The phosphatase tensin-type domain of bovine auxilin poses a mixed chemical problem: a binder must cover nonpolar side chains on its helices and strands while accommodating the polar groups of neighboring loops.

Target sequence: SVTSYTKGDLDFTYVTSRIIVMSFPLDSVDIGFRNQVDDIRSFLDSRHLDHYTVYNLSPKSYRTAKFHSRVSECSWPIRQAPSLHNLFAVCRNMYNWLLQNPKNVCVVHCLDGRAASSILVGAMFIFCNLYSTPGPAVRLLYAKRPGIGLSPSHRRYLGYMCDLLADK

Starting minibinder, 72 residues: MSEKEKKEVVDKLMKRLALFGDKRHDLSSEENEEKDKKLDDVLKKMQAYKNGESNAASFEELEKFYNAIMSM

Computed backbone of the complex, before any changes:
């Protein structure tokens, strides 16, 4: 029997009902363990068949057919905040996906499962007017996914995004 | 409030709704389908308002729909 597909066995977190953060989906060739990418696809298909898009924030690619080619390759620099332009562009893409169908969810991952995903989700909370300052957005994210590693510069970038939205 | 300002508020409300929806993974399939239909209907009405469609719901009606969804 298979019990490893539960939430506790996969590094998945629903930070909202429509935004999932996960670890980089390791292919079977990368590690001598179970094929994590197939396990992740199976879980997503069981819950959100035809209604998920994966946002790959890392510079590493994988076989996107495993997620039915619904993978957005963002290719952000490792351990750096993206430009505000790129941050806005990805947030807009995610928002447009969520608008297309109420069943749609966004699945976000980076390479280390910590900083880049946290920046994007925090930015999404701000983009969608849940919060007008970075503090509450970061606090919600820490509550849902402990151990995120946001630097002062990452928090400053989210502040810049708040400023730009307030001016628009 | 001007019509431009009203459309900006509706845009903000749409973004909040798109982000949160309901808790679909915690509900029965019947409850999820009903909430999905309600959310979809409100988002479509908000888009129609932003587009200036003559049969769109009023700004005040859209605020009521938003508040109803968010209280669920």
């Amino acid at each position: 029997s298979v019990t490893s597909y539960t939430k506790g066995d996969l590094d998945f977190t629903y930070v909202t009902s429509r935004i999932i953060v996960m670890s980089f989906p390791l292919d079977s060739v990368d590690i001598g363990f179970r094929n994590q990418v197939d396990d992740i696809r199976s879980f997503l298909d069981s819950r959100h068949l035809d209604h998920y898009t994966v946002y790959n924030l890392s510079p590493k690619s994988y076989r996107t057919a495993k997620f039915h080619s619904r993978v957005s390759e963002c290719s952000w620099p490792i351990r750096q905040a993206p430009s505000l332009h790129n941050l806005f562009a990805v947030c807009r893409n995610m928002y447009n996906w969520l608008l297309q169908n109420p069943k749609n969810v966004c699945v976000v991952h980076c390479l280390d499962g910590r900083a880049a995903s946290s920046i994007l989700v925090g930015a999404m909370f701000i983009f969608c007017n849940l919060y007008s300052t970075p503090g509450p957005a970061v606090r919600l994210l820490y509550a849902k996914r402990p151990g995120i590693g946001l630097s002062p510069s990452h928090r400053r970038y989210l502040g810049y995004m708040c400023d730009l939205l307030a001016d628009k | 409030m001007s019509e431009k300002e009203k459309k900006e508020v509706v845009d903000k409300l749409m973004k909040r709704l798109a982000l949160f929806g309901d808790k679909r993974h915690d509900l029965s399939s019947e409850e999820n389908e009903e909430k999905d239909k309600k959310l979809d209907d409100v988002l479509k009405k908000m888009q129609a308002y932003k587009n200036g469609e003559s049969n769109a719901a009023s700004f005040e009606e859209l605020e009521k729909f938003y508040n109803a969804i968010m209280s669920m």

All structures and binding outcomes here are computed, with no measurements behind them. Each variant is compared with its parent, the best design up to that point.

## Variant 1

Problem: Binder Lys15, in helix 1, lies against target Tyr95, Phe127 and Cys128. What does Lys15→Leu do?

Solution: It brings a large predicted loss, and the binder can no longer be placed reliably. Branched leucine may lack the reach of lysine's long chain.

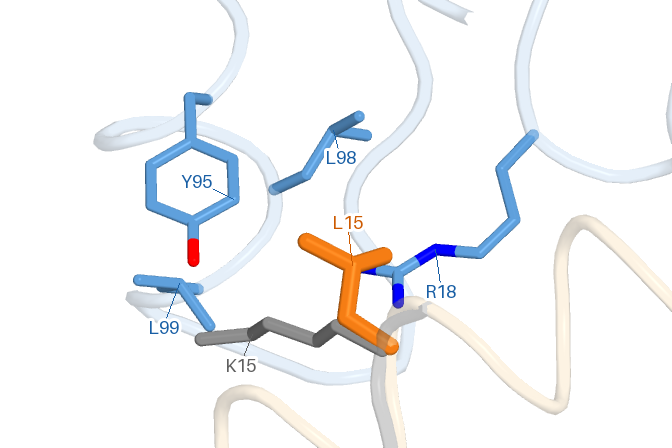
Lys15→Leu, with the old side chain gray, the new one orange, and target Arg18, Tyr95, Leu98 and Leu99 blue. Each close-up shows one of several predicted models, with close polar atoms joined by dashes; the text counts only contacts that most of the models share.

## Variant 2

Problem: Binder Glu63, in helix 3, has no lasting target contact. Does Glu63→Lys matter?

Solution: Predicted binding is essentially unchanged, so the parent stays. Lys63 also remains clear of the target, which probably explains why the charge reversal is tolerated.

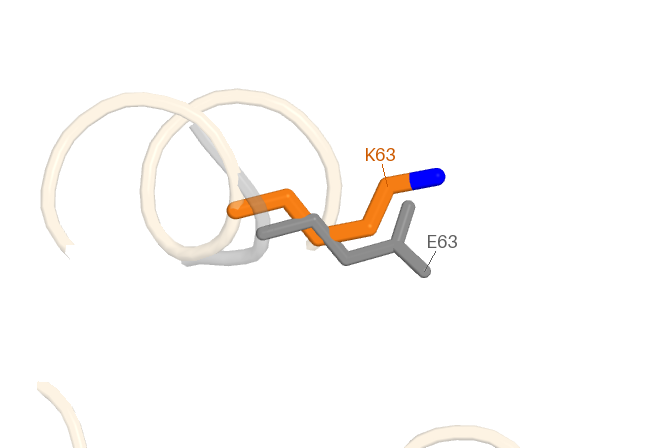
Glu63→Lys, with no target residue close enough to draw.

## Variant 3

Problem: In the binder's loop, Gly21 grazes target Ser17 and Arg18, while Arg24 has no consistent partner. What follows from Gly21→Glu with Arg24→Val?

Solution: Predicted binding is much weaker, with no dependable pose. The loop may need glycine's flexibility, but neither replacement is tested alone.

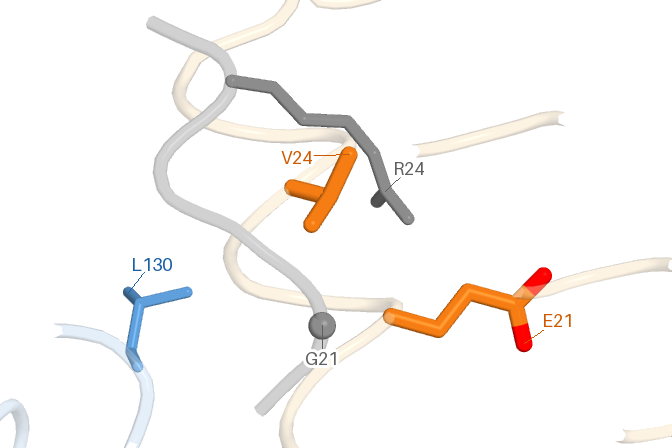
Gly21→Glu and Arg24→Val, with target Leu130.

## Variant 4

Problem: Binder Leu19 nestles among target Ile19, Phe125, Cys128 and Leu130, and its backbone hydrogen-bonds to target Thr16. How does Leu19→Val fare?

Solution: The calculation strongly disfavors it and finds no convincing complex. Valine, one carbon shorter, probably cannot fill this nonpolar pocket.

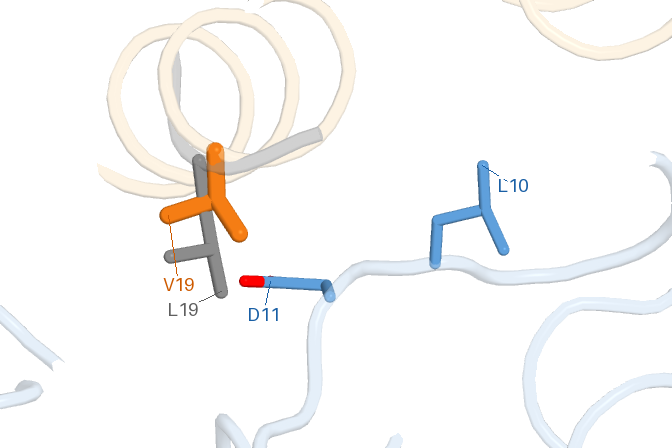
Leu19→Val, with target Leu10 and Asp11.

## Variant 5

Problem: Binder Asp36, in helix 2, rests on target Pro102. What is the effect of Asp36→Ile?

Solution: A slight predicted gain makes this the new parent. Ile36 touches both Pro102 and Lys103 of the target. A nonpolar side chain plausibly suits the proline ring and lysine's hydrocarbon stem.

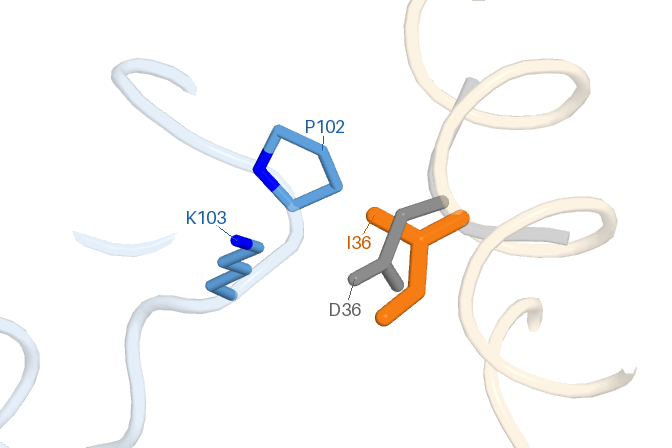
Asp36→Ile, with target Pro102 and Lys103.

## Variant 6

Problem: Binder Arg16, in helix 1, hydrogen-bonds to the backbone of target Asn129. What happens with Arg16→Phe?

Solution: The replacement is predicted to impair binding. Phe16 leans on target Leu130, but its ring cannot donate the hydrogen bond, and the new packing apparently fails to compensate.

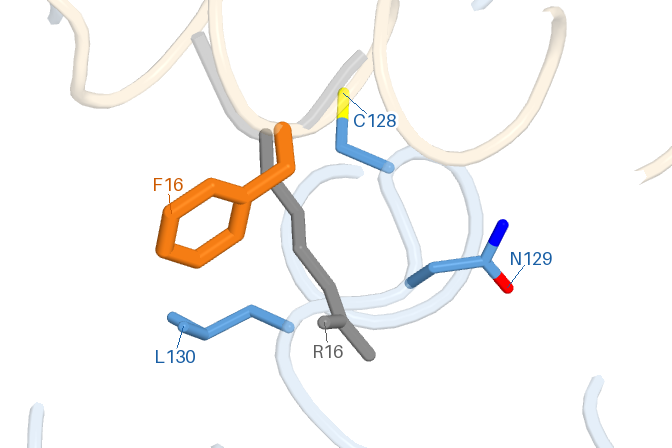
Arg16→Phe, with target Cys128, Asn129 and Leu130.

## Variant 7

Problem: In this parent, binder Arg24 brushes target Ser17, Pro102 and Lys103. How does Arg24→Tyr compare?

Solution: The predicted effect is negative. Tyr24 only skims Ser17, and binder Phe20 loses its packing against target Thr16 and Leu130, so the cost may be partly indirect.

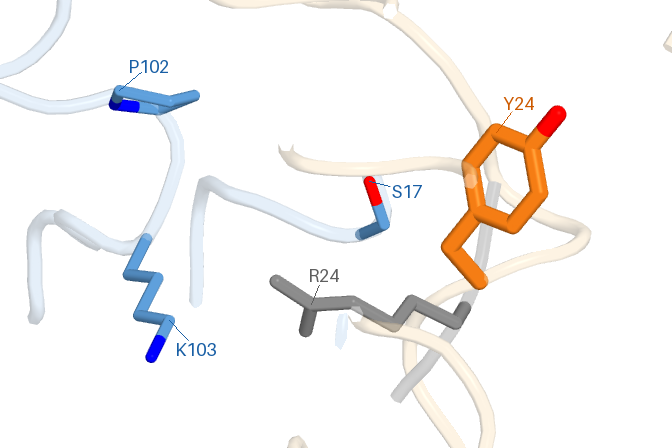
Arg24→Tyr, with target Ser17, Pro102 and Lys103.

## Variant 8

Problem: Binder Leu17 and Lys23 lightly touch target Arg18 and Ser17, respectively. What do Leu17→Trp and Lys23→Met do together?

Solution: The predicted loss is large, and the binder's placement becomes uncertain. Added bulk in helix 1 or lost charge in the loop could be responsible; the sparse contacts do not say.

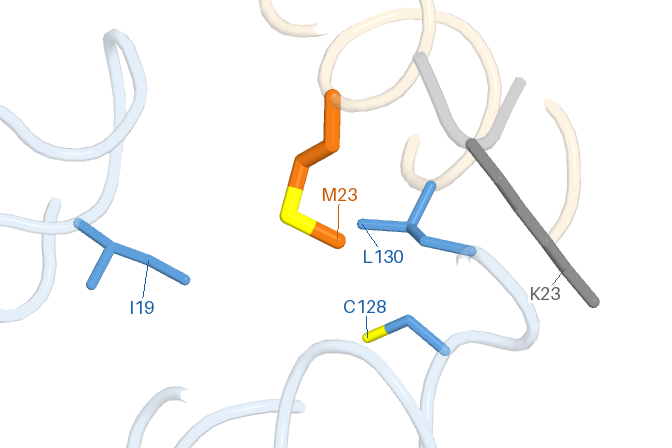
Lys23→Met, with target Ile19, Cys128 and Leu130.

## Variant 9

Problem: Binder Ala18 sits against target Tyr95, and the backbones of binder Ala18 and Asp22 hydrogen-bond to target Arg18 and Ser17, respectively. What about Ala18→Ser with Asp22→Leu?

Solution: The pair is heavily disfavored by the calculation, leaving no trustworthy pose. A hydroxyl may fit poorly against Tyr95, or leucine may distort the loop.

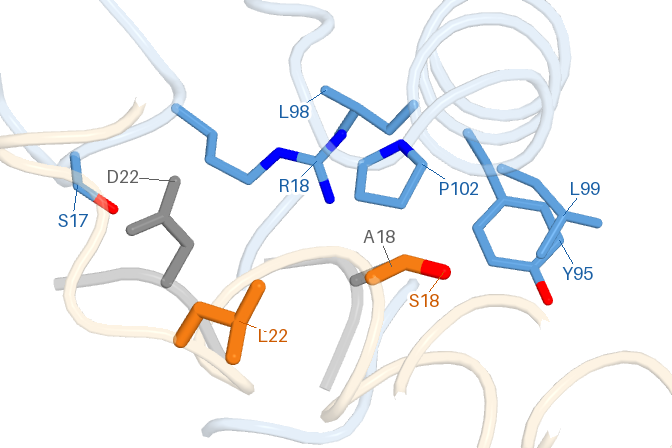
Ala18→Ser and Asp22→Leu, with target residues including Ser17, Arg18 and Tyr95.

## Variant 10

Problem: Binder Lys15 spans target Tyr95, Phe127 and Cys128. How does a polar replacement, Lys15→Asn, perform?

Solution: Predicted binding is far weaker, and no reliable arrangement emerges. Since shorter polar and nonpolar residues both lose, lysine's length, perhaps with its charge, seems important.

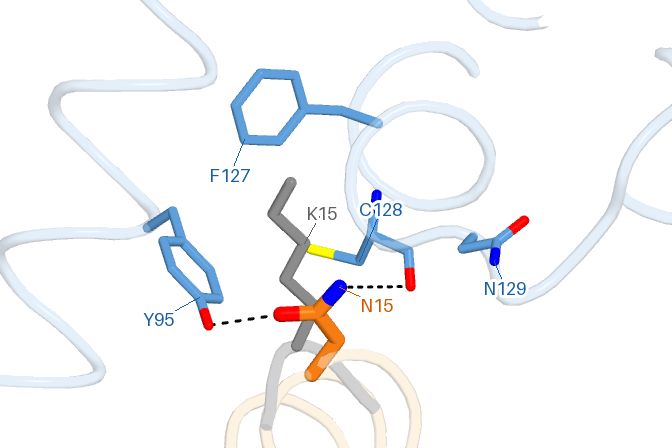
Lys15→Asn, with target Tyr95, Phe127, Cys128 and Asn129.

## Variant 11

Problem: His25, in the binder's loop, touches target Tyr14. What does His25→Phe change?

Solution: The predicted effect is about neutral, and the parent is kept. Phe25 has no stable partner, but binder Lys23 now contacts Tyr14 and hydrogen-bonds to its backbone, possibly compensating.

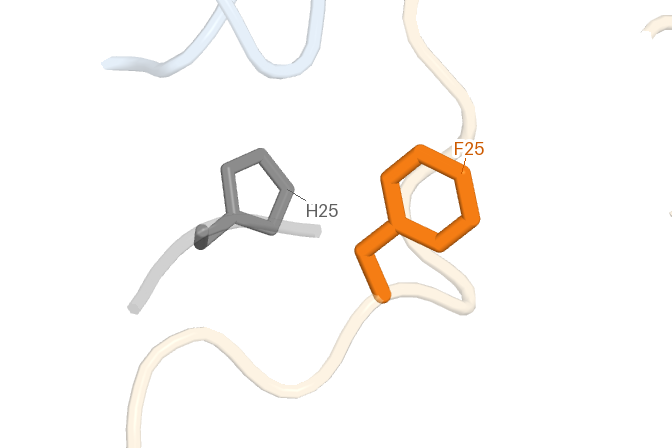
His25→Phe, with no target residue near enough to show.

## Variant 12

Problem: Binder Phe20 meets target Thr16, Phe125 and Leu130, while binder Asp40 meets target Pro102. What results from Phe20→Met with Asp40→Gly?

Solution: The predicted gain is large, and both replacements carry forward. Met20 keeps the Thr16 and Leu130 contacts, and its backbone hydrogen-bonds to target Ser17; Gly40 hardly reaches Pro102. Binder Arg16 adds a backbone hydrogen bond to target Cys128, and binder Asp26 a salt bridge to target Arg47. Flexible methionine may let helix 1 settle, or removing a carboxylate beside proline may help, but the contributions cannot be separated.

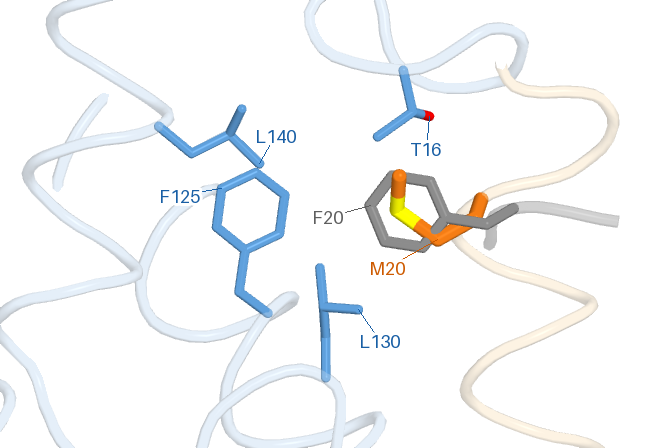
Phe20→Met, with target Thr16, Phe125, Leu130 and Leu140.

## Variant 13

Problem: The backbone of binder Asp22 hydrogen-bonds to target Ser17. What does Asp22→Gly do?

Solution: It is predicted to improve binding and joins the parent. Gly22 only grazes target Ser17 and Arg18. The backbone of binder Lys23 now bonds to Ser17, while Met20's bond and Asp26's salt bridge disappear. Glycine may let the loop adopt a less strained shape.

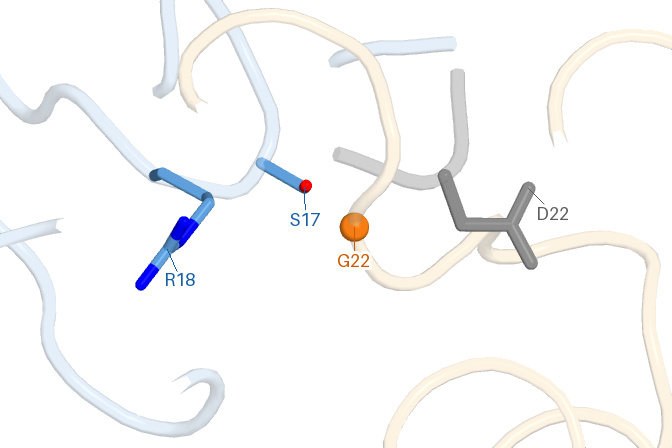
Asp22→Gly, with target Ser17 and Arg18.

## Variant 14

Problem: Binder Leu43, in helix 2, presses against target Leu99. How does Leu43→Ile fare?

Solution: Predicted binding is weaker. Ile43 still meets Leu99, but binder Arg16 and Lys23 lose their backbone hydrogen bonds to target Cys128 and Ser17. Branching nearer the backbone may shift how the binder sits.

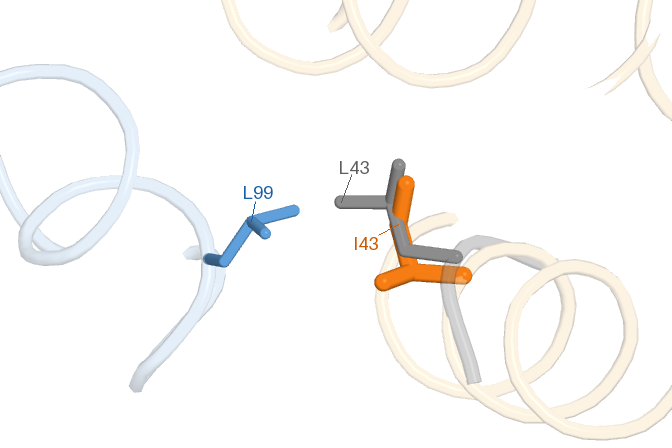
Leu43→Ile, with target Leu99.

## Variant 15

Problem: Binder Met14 contacts target Leu99, and binder His25 hydrogen-bonds to target Ser1. What follows from Met14→Leu with His25→Asp?

Solution: Predicted binding hardly moves, so the parent remains. Leu14 keeps the Leu99 contact, while Asp25 finds no regular partner. This suggests that the Ser1 bond is dispensable, although opposing effects could cancel.

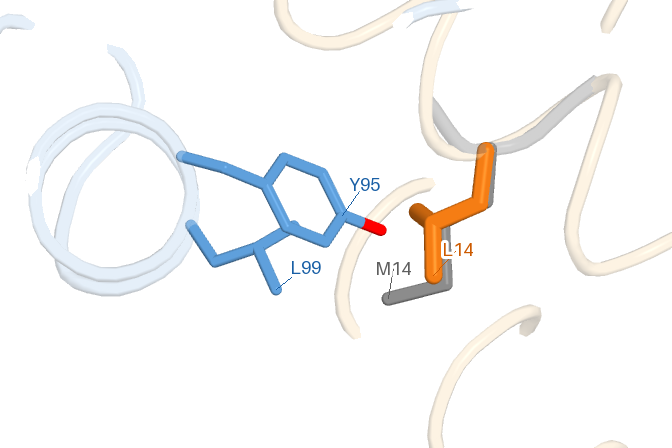
Met14→Leu, with target Tyr95 and Leu99.

## Variant 16

Problem: Binder Lys12 and Met14 lie against target Asn129 and Leu99, respectively. What do Lys12→Ser and Met14→Tyr bring?

Solution: The predicted effect is strongly negative. Both contacts persist and binder Tyr14 also reaches target Tyr95, but binder Lys15 loses touch with target Phe127. The ring may crowd its neighbor, though removing Lys12 could also be the cause.

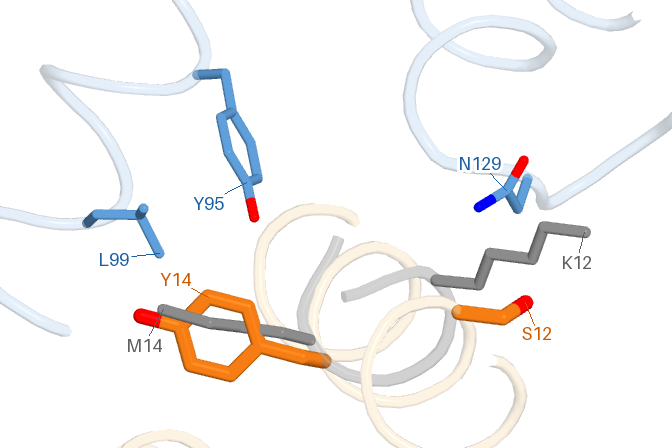
Lys12→Ser and Met14→Tyr, with target Tyr95, Leu99 and Asn129.

## What the predictions favor

The best design is variant 13, which combines Phe20→Met, Asp22→Gly, Asp36→Ile and Asp40→Gly. Its interface is modelled with confidence, and its predicted binding is much stronger than that of the start.

Final sequence: MSEKEKKEVVDKLMKRLALMGGKRHDLSSEENEEKIKKLGDVLKKMQAYKNGESNAASFEELEKFYNAIMSM

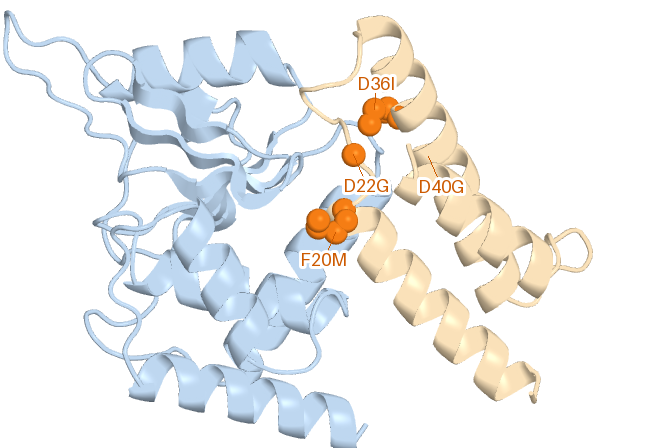
The final complex, with the target pale blue, the binder pale orange, and side chains that differ from the start as orange spheres.

Helix 1 carries the modelled interface. The predictions favor a long lysine at binder position 15 across target Tyr95, Phe127 and Cys128, a hydrogen-bonding arginine at 16 for the backbone of target Asn129, and leucine at 19 in the nonpolar pocket. The best design surrounds these with small Ala18 and flexible, nonpolar Met14 and Met20.

In helix 2, the calculation prefers leucine at 43 against target Leu99 and, slightly, isoleucine at 36 against target Pro102. Glycine at 40 is supported only together with Met20. In the binder's loop, glycine is favored at 22, and arginine over tyrosine at 24.

The predictions argue against shortening binder residues 15 or 19, placing phenylalanine at 16, or moving the branch point at 43. Aromatic bulk at 14 or 17, serine at 18 and loss of Gly21 also warrant caution, though that evidence comes only from paired replacements.